Student: The target is an OmpA-like domain-containing protein from Bacteroidota: MTGSRNLVLELVPAAVGSSLELPTLIFAQGKYTLLSASYTELNRLARTLDDNPMVNIRLEGHTDNQGNAGLNVKLSEERVAEVKRYLVSRGVAEKRISTVGYGGAKPRASNAQEETRKLNRRVEFTIVK

The starting minibinder is: SSLRVEETVTDDPADIRRAARRVIRRMLEAGGEFARVVGPDPDSPDLLFRIAWIVLQAYAAAQ

A model of the two together, with the target as the first chain:
């Protein structure tokens, strides 16, 4: 059951960029397991993809800068593979979803403190042709 | 530099799509960099998807 809500959107031009965030899809350090809070956001993504059948996406995996860089690339690949598996289980055709893992190469926030470093442990997506 | 848009929506797909189109109109009206983001095709499926996603995520965060 859904209800009406009042939204206030504060947009800057950069916020409507090619890469879009999945902010509730935050992973514990060293983990790629989806938490229950992540399913709600992924269900919204699956529904949006279903409503827009001509759109394909690429999932982009990221880590913070802790640990081995090569292992972090592998971890980021495992994160997007897990997200893709879930979306496919919700009915999104596998061919509509590609993946890439960047490890810690593309930080979004400072790695100096855990409160900002955790924001780098994320998945984003872009729209592809 | 920023654009404030207020919308009243449900999470019904049609309602989200209508709200996204209103946001796109506001971006065009604002001009400048916002109009450049919209580009030559305000009905582009890619643009509509991006704005609809932003609206839906804001809906999820609202009370």
């Amino acid at each position: 059951m859904t209800g009406s809500r009042n939204l206030v959107l504060e947009l800057v031009p950069a916020a409507v960029g090619s890469s879009l965030e999945l902010p509730t899809l935050i992973f514990a350090q060293g983990k790629y397991t989806l938490l229950s809070a992540s399913y709600t956001e992924l269900n919204r993504l699956a529904r949006t993809l279903d409503d827009n059948p001509m759109v394909n996406i690429r999932l982009e995996g990221h880590t913070d800068n802790q640990g081995n860089a090569g292992l972090n690339v592998k971890l980021s690949e495992e994160r997007v593979a897990e997200v893709k598996r879930y979306l496919v289980s919700r009915g999104v055709a596998e061919k509509r979803i590609s993946t890439v893992g960047y490890g810690g190469a593309k930080p979004r926030a400072s790695n100096a403190q855990e409160e900002t470093r955790k924001l780098n442990r994320r998945v984003e997506f872009t729209i592809v042709k | 530099s920023s654009l404030r848009v207020e919308e009243t929506v449900t999470d019904d797909p049609a309602d989200i799509r209508r709200a996204a189109r209103r946001v796109i109109r506001r971006m065009l009206e604002a001009g400048g960099e916002f109009a450049r983001v919209v580009g030559p095709d305000p009905d582009s499926p890619d643009l509509l998807f991006r704005i609809a996603w932003i609206v839906l995520q804001a809906y999820a965060a609202a009370q």

Tutor: Every structure here, and every verdict on whether binding rises, falls or holds, is computed rather than measured.

Student: True or false: the binder mutation F34Y weakens predicted binding.

Tutor: True, drastically. The binder's Phe34 rests against the target's Leu11, Val12 and Pro13, but with tyrosine no reliable complex emerges. The extra hydroxyl may be unwelcome in this closely fitting, nonpolar spot.

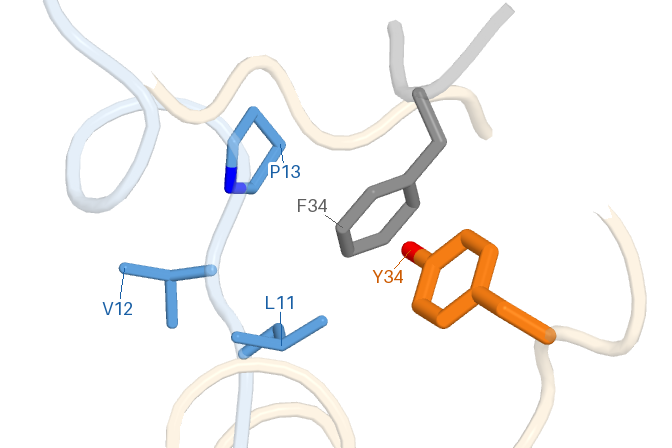
F34Y overlaid on the starting pose by the target's Leu11, Val12 and Pro13, with the old side chain gray, the new orange and target residues blue. Dashes in these pictures mark polar contacts in a single prediction; the text follows the consensus of the predictions, so the two can differ.

Student: True or false: E7I with P13D would boost predicted affinity.

Tutor: True, and this becomes the incumbent. The binder's Ile7 keeps the backbone hydrogen bond that Glu7 makes with the target's Leu7 and adds side-chain packing there. The binder's Asp13, like the proline before it, touches the target's Asp51. That brings like charges close, but it also forms a salt bridge with the target's Arg47. This step alone cannot apportion the credit.

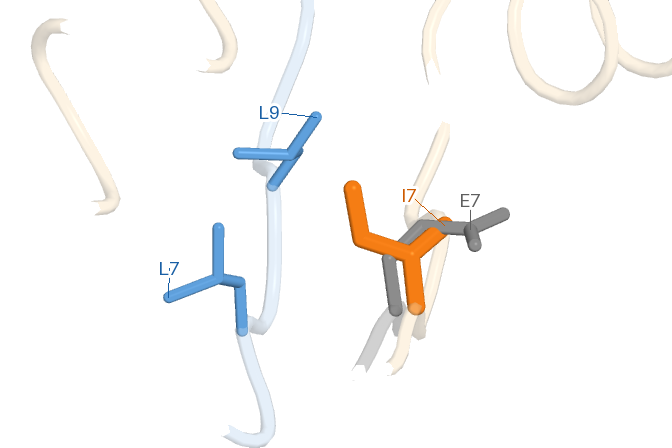
E7I beside the target's Leu7 and Leu9.

Student: Would D12W be a predicted gain or loss?

Tutor: A large loss. The binder's loop residue Asp12 only grazes the target's Arg47, yet tryptophan leaves the binding pose uncertain. So faint a contact hardly explains that; perhaps aspartate shapes the loop.

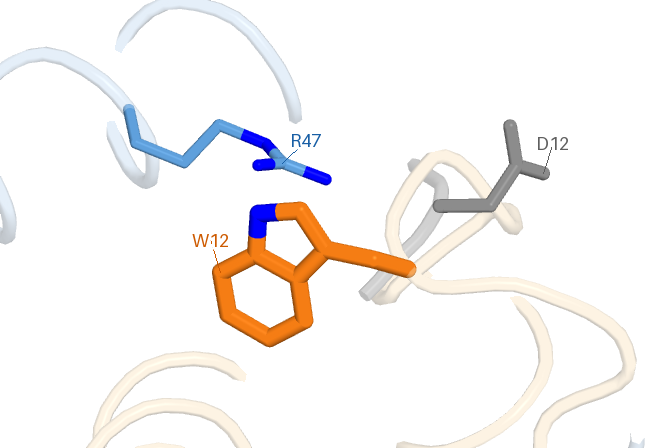
D12W near the target's Arg47.

Student: How should I7W with V9W rank against the incumbent in predicted binding?

Tutor: Far below. The binder's Ile7 and Val9 lie on the strand that pairs with the target's, both touching its Leu7. With two tryptophans, no dependable pose remains. Their bulk may disrupt the pairing, though either could be responsible.

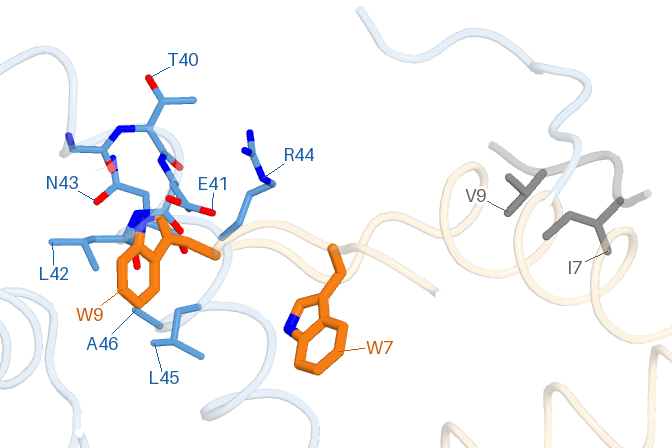
I7W and V9W overlaid on the incumbent's pose, with target residues Tyr39 through Ala46.

Student: Does the Q63P variant lose predicted affinity?

Tutor: No, it is about preserved, and the incumbent stays. The binder's terminal Gln63 leans on the target's Arg5, while proline makes no lasting contact, so that touch seems dispensable.

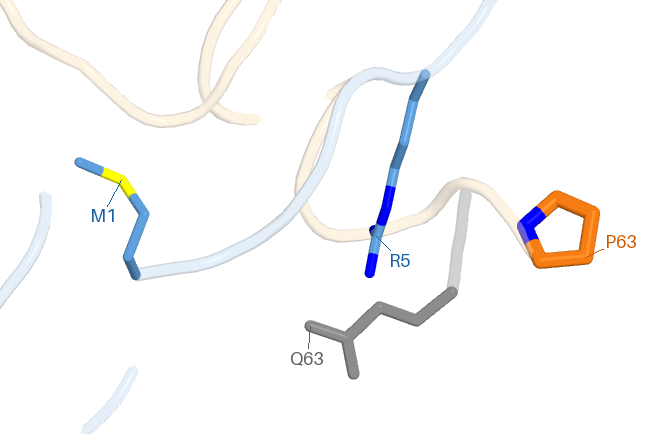
Q63P with the target's Met1 and Arg5.

Student: True or false: E33S makes a weaker binder in the model.

Tutor: True, much weaker. The binder's Glu33, on its second helix, lies against the target's Pro13; with serine, the complex cannot be placed reliably. Serine is shorter and less helix-friendly, which might cost both packing and local structure.

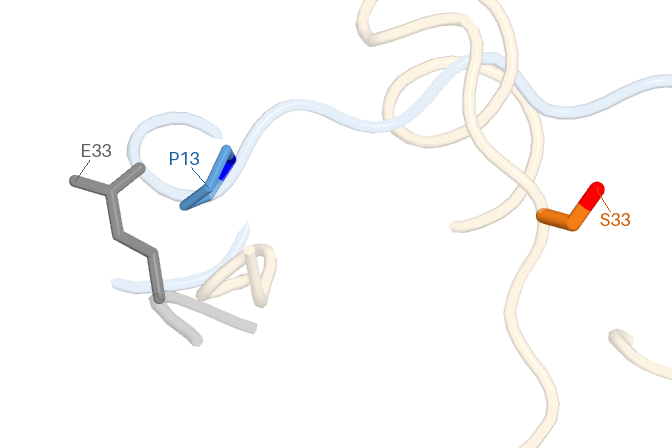
E33S overlaid on the incumbent's pose, near the target's Pro13.

Student: True or false: S2H with V9Y would raise computed affinity.

Tutor: False; it falls sharply, with no trustworthy pose. The binder's Ser2 merely brushes the target's Glu10 to Val12, whereas its Val9 pairs with the target's Arg5 backbone and touches Leu7. A large aromatic at binder position 9 is again suspect, but again not isolated.

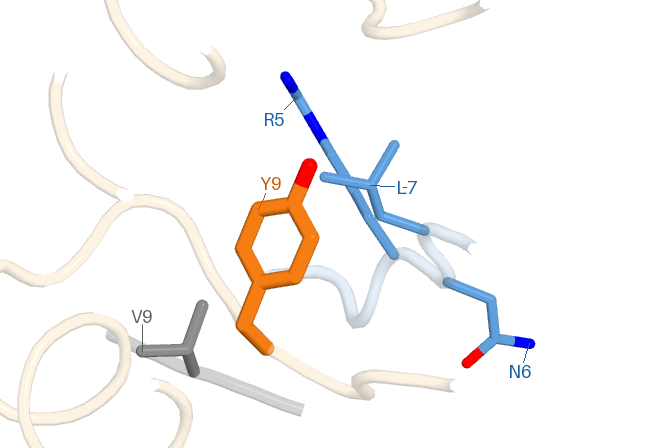
V9Y beside the target's Arg5, Asn6 and Leu7.

Student: Are L3A and D13T together an expected gain or loss?

Tutor: A heavy loss, leaving the pose unresolved. The binder's Leu3 pairs with the target's Leu11 through its backbone, and alanine favors strands less. Threonine cannot replace the salt bridge from binder Asp13 to target Arg47. Either could matter.

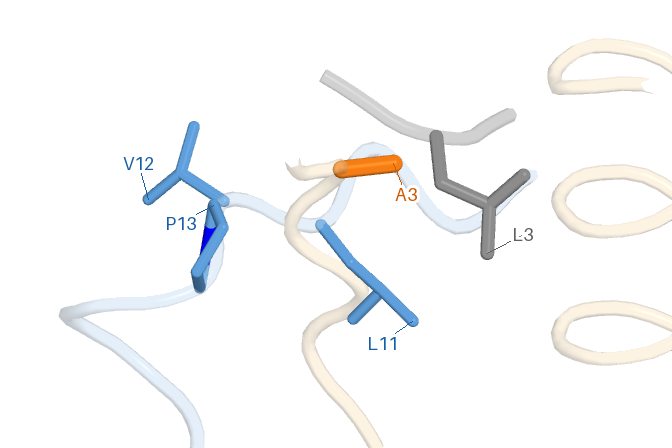
L3A overlaid on the incumbent's pose, by the target's Leu11, Val12 and Pro13.

Student: Where does F49Q rank against the incumbent in modelled binding?

Tutor: Far below it. The binder's Phe49, on the third helix, nestles among the target's Thr48, Leu49, Asn52, Val55, Phe125 and Ile127. Glutamine yields no convincing complex, probably because a polar amide fills this largely hydrophobic pocket poorly.

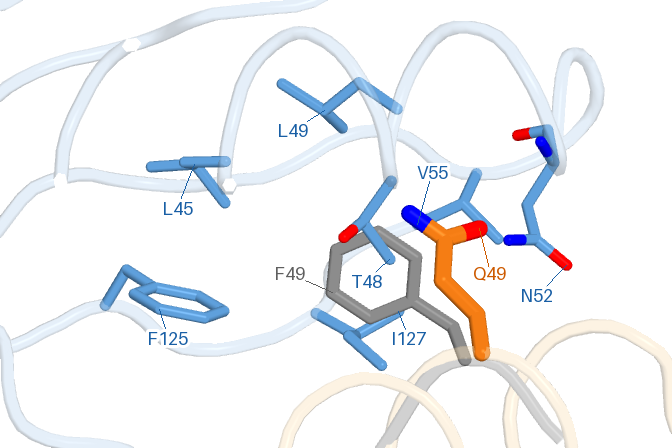
F49Q overlaid on the incumbent's pose, amid target residues including Leu49, Val55, Phe125 and Ile127.

Student: Is L56E predicted to lose affinity?

Tutor: Yes. The binder's Leu56 lies against the target's Arg44 and Arg47. Glutamate forms a salt bridge with Arg44 but leaves Arg47, which also loses its bridge to the binder's Asp11. The new charge pair apparently does not repay those losses.

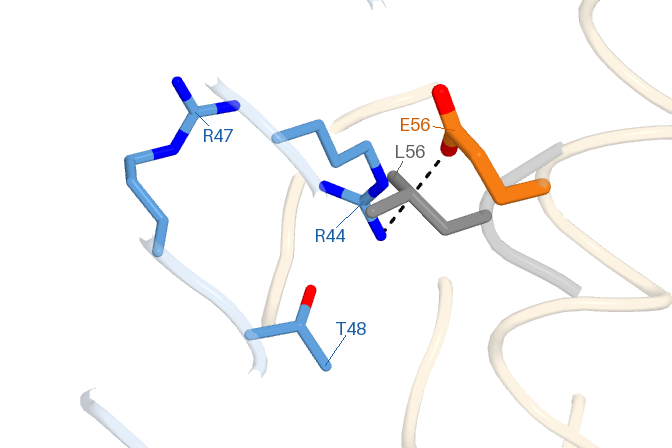
L56E with the target's Arg44, Arg47 and Thr48.

Student: True or false: L47I weakens computed binding.

Tutor: False, it strengthens it, giving a new incumbent. The binder's Leu47 has no persistent target contact, and isoleucine just reaches the target's Val16. The binder's Pro45 also gains contact with the target's Met54. These small changes explain little; the third helix may sit more favorably.

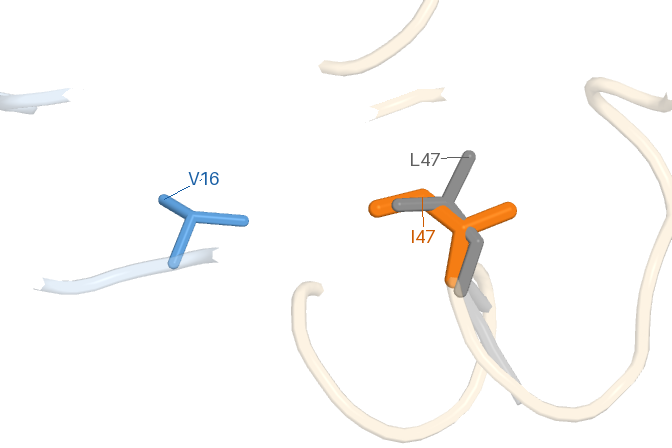
L47I near the target's Val16.

Student: True or false: I47V with F49I would lift predicted affinity.

Tutor: False; it drops. The binder's Val47 no longer reaches the target's Val16. Its Ile49 stays in the pocket but loses the target's Leu49 and Asn52. Both side chains shrink, so poorer filling is plausible, though their effects are not separated.

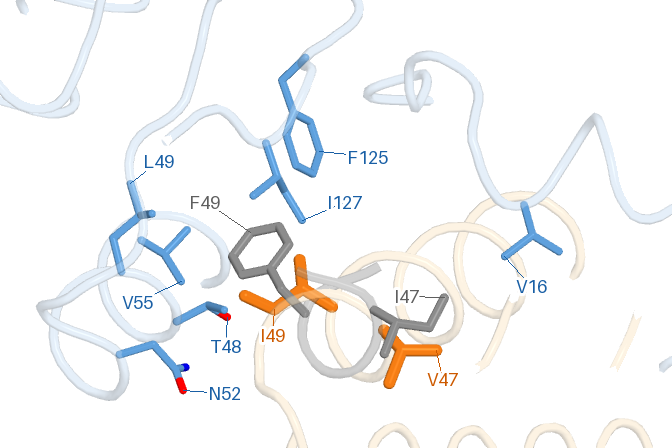
F49I and I47V with target residues including Val16, Leu49, Asn52 and Phe125.

Student: Would F34M be a modelled gain or loss?

Tutor: A large loss, with no credible pose. Methionine is hydrophobic, yet apparently cannot stand in for the binder's Phe34 against the target's Leu11, Val12 and Pro13. Taken with the tyrosine result, this suggests the site needs phenylalanine's particular shape.

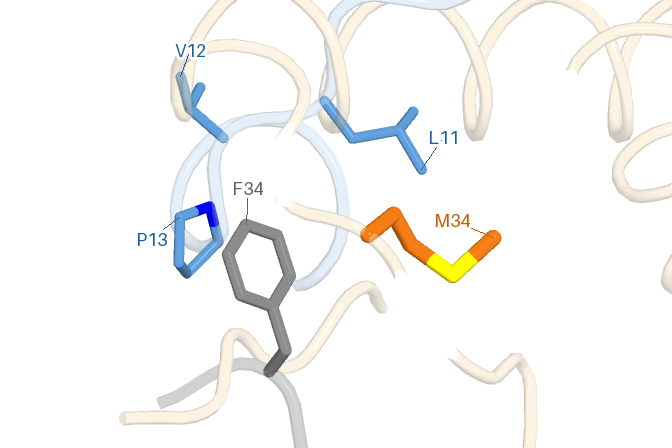
F34M overlaid on the incumbent's pose, by the target's Leu11, Val12 and Pro13.

Student: How does A52H compare with the incumbent in predicted binding?

Tutor: It ranks far lower, without a settled pose. The binder's Ala52 has no stable target contact, so lost contacts cannot explain this. Histidine may crowd the binder's own fold or its approach to the target.

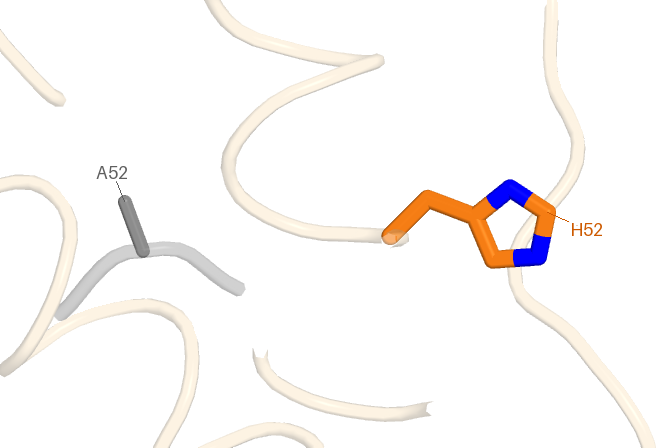
A52H overlaid on the incumbent's pose, with no target residue close enough to draw.

Student: Does A52H combined with L56D lose computed affinity?

Tutor: Yes, a great deal. The binder's His52 now hydrogen-bonds to the target's Asn52. Its Asp56 keeps the target's Arg44 but, unlike leucine, misses Arg47 and sits near the like-charged Asp51. Since A52H alone fares badly, aspartate's share is unclear.

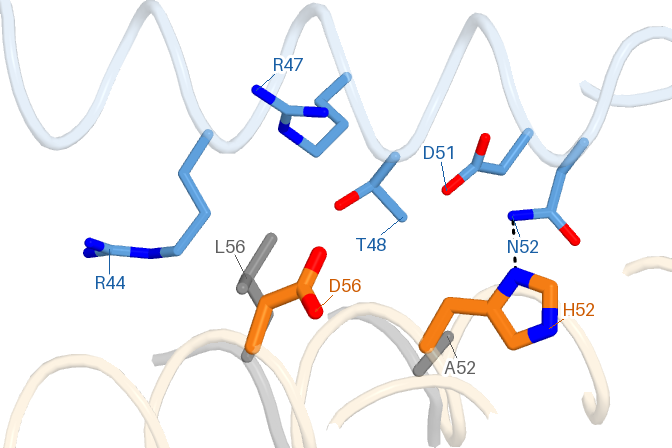
L56D and A52H with the target's Arg44, Arg47, Thr48, Asp51 and Asn52.

Student: True or false: L3E with Q63S weakens predicted binding.

Tutor: True, severely, and no firm pose emerges. The binder's Gln63 has no consistent contact in the incumbent and tolerated proline earlier. Suspicion therefore falls on replacing binder Leu3 with a charge beside the target's Leu11, though that remains an inference.

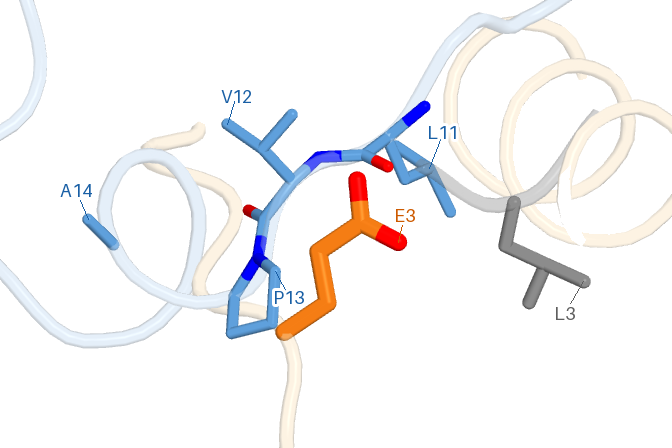
L3E overlaid on the incumbent's pose, near target residues Leu11 through Ala14.

Student: True or false: R17V with R50M would improve expected affinity.

Tutor: False; it declines. The binder's Arg17 forms a salt bridge with the target's Asp51, which valine gives up. The binder's Met50 keeps arginine's packing on the target's Leu20 and Ile127 and touches Val16, but loses the hydrogen bonds to the backbone of Val16 and Ser18. Either polar loss could account for the decline.

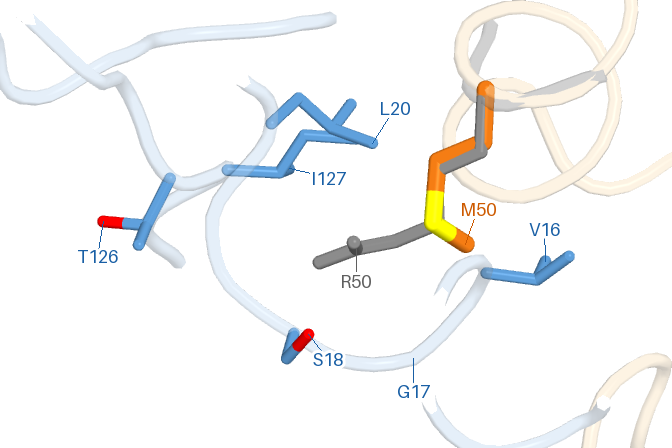
R50M with target residues including Val16, Ser18, Leu20 and Ile127.

Student: Is I7E a predicted gain or loss?

Tutor: Neither, so the incumbent stays. The binder's Glu7 keeps the backbone bond to the target's Leu7 while giving up isoleucine's packing on Leu7 and Leu9. This hints that P13D drove the earlier paired gain, although the background now includes L47I.

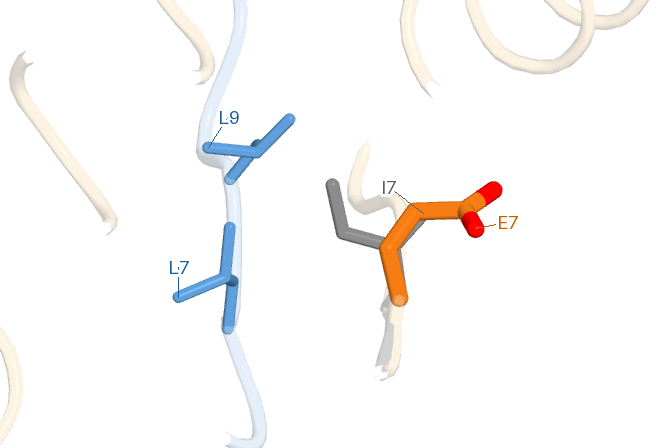
I7E beside the target's Leu7 and Leu9.

Student: Which design comes out best?

Tutor: The one carrying E7I, P13D and L47I, predicted to bind better than the start: SSLRVEITVTDDDADIRRAARRVIRRMLEAGGEFARVVGPDPDSPDILFRIAWIVLQAYAAAQ

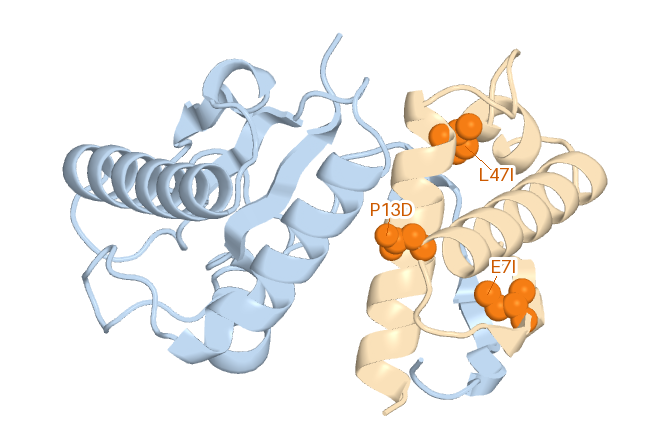
The final complex, with the target pale blue, the binder pale orange and the changed side chains as orange spheres.

Student: What does this target want from a binder?

Tutor: The predictions favor a strand, binder positions 3 to 9, paired with the target's Arg5 to Leu11. Leu3 and Val9 seem worth keeping, while position 7 accepts isoleucine or glutamate. They favor the binder's Phe34 and Glu33 at the target's Pro13, and its Phe49 in the hydrophobic pocket by the target's Phe125 and Ile127. The binder's Trp53 packs broadly nearby, though it is never varied. On the same helix, isoleucine is preferred at 47 and leucine at 56.

The favored polar contacts join binder Asp13 to target Arg47, binder Arg17 to target Asp51, and binder Arg50 to the target's backbone, though none is tested alone. The predictions argue against bulky replacements at binder positions 9, 12 and 52, acids at 56, and giving up either phenylalanine.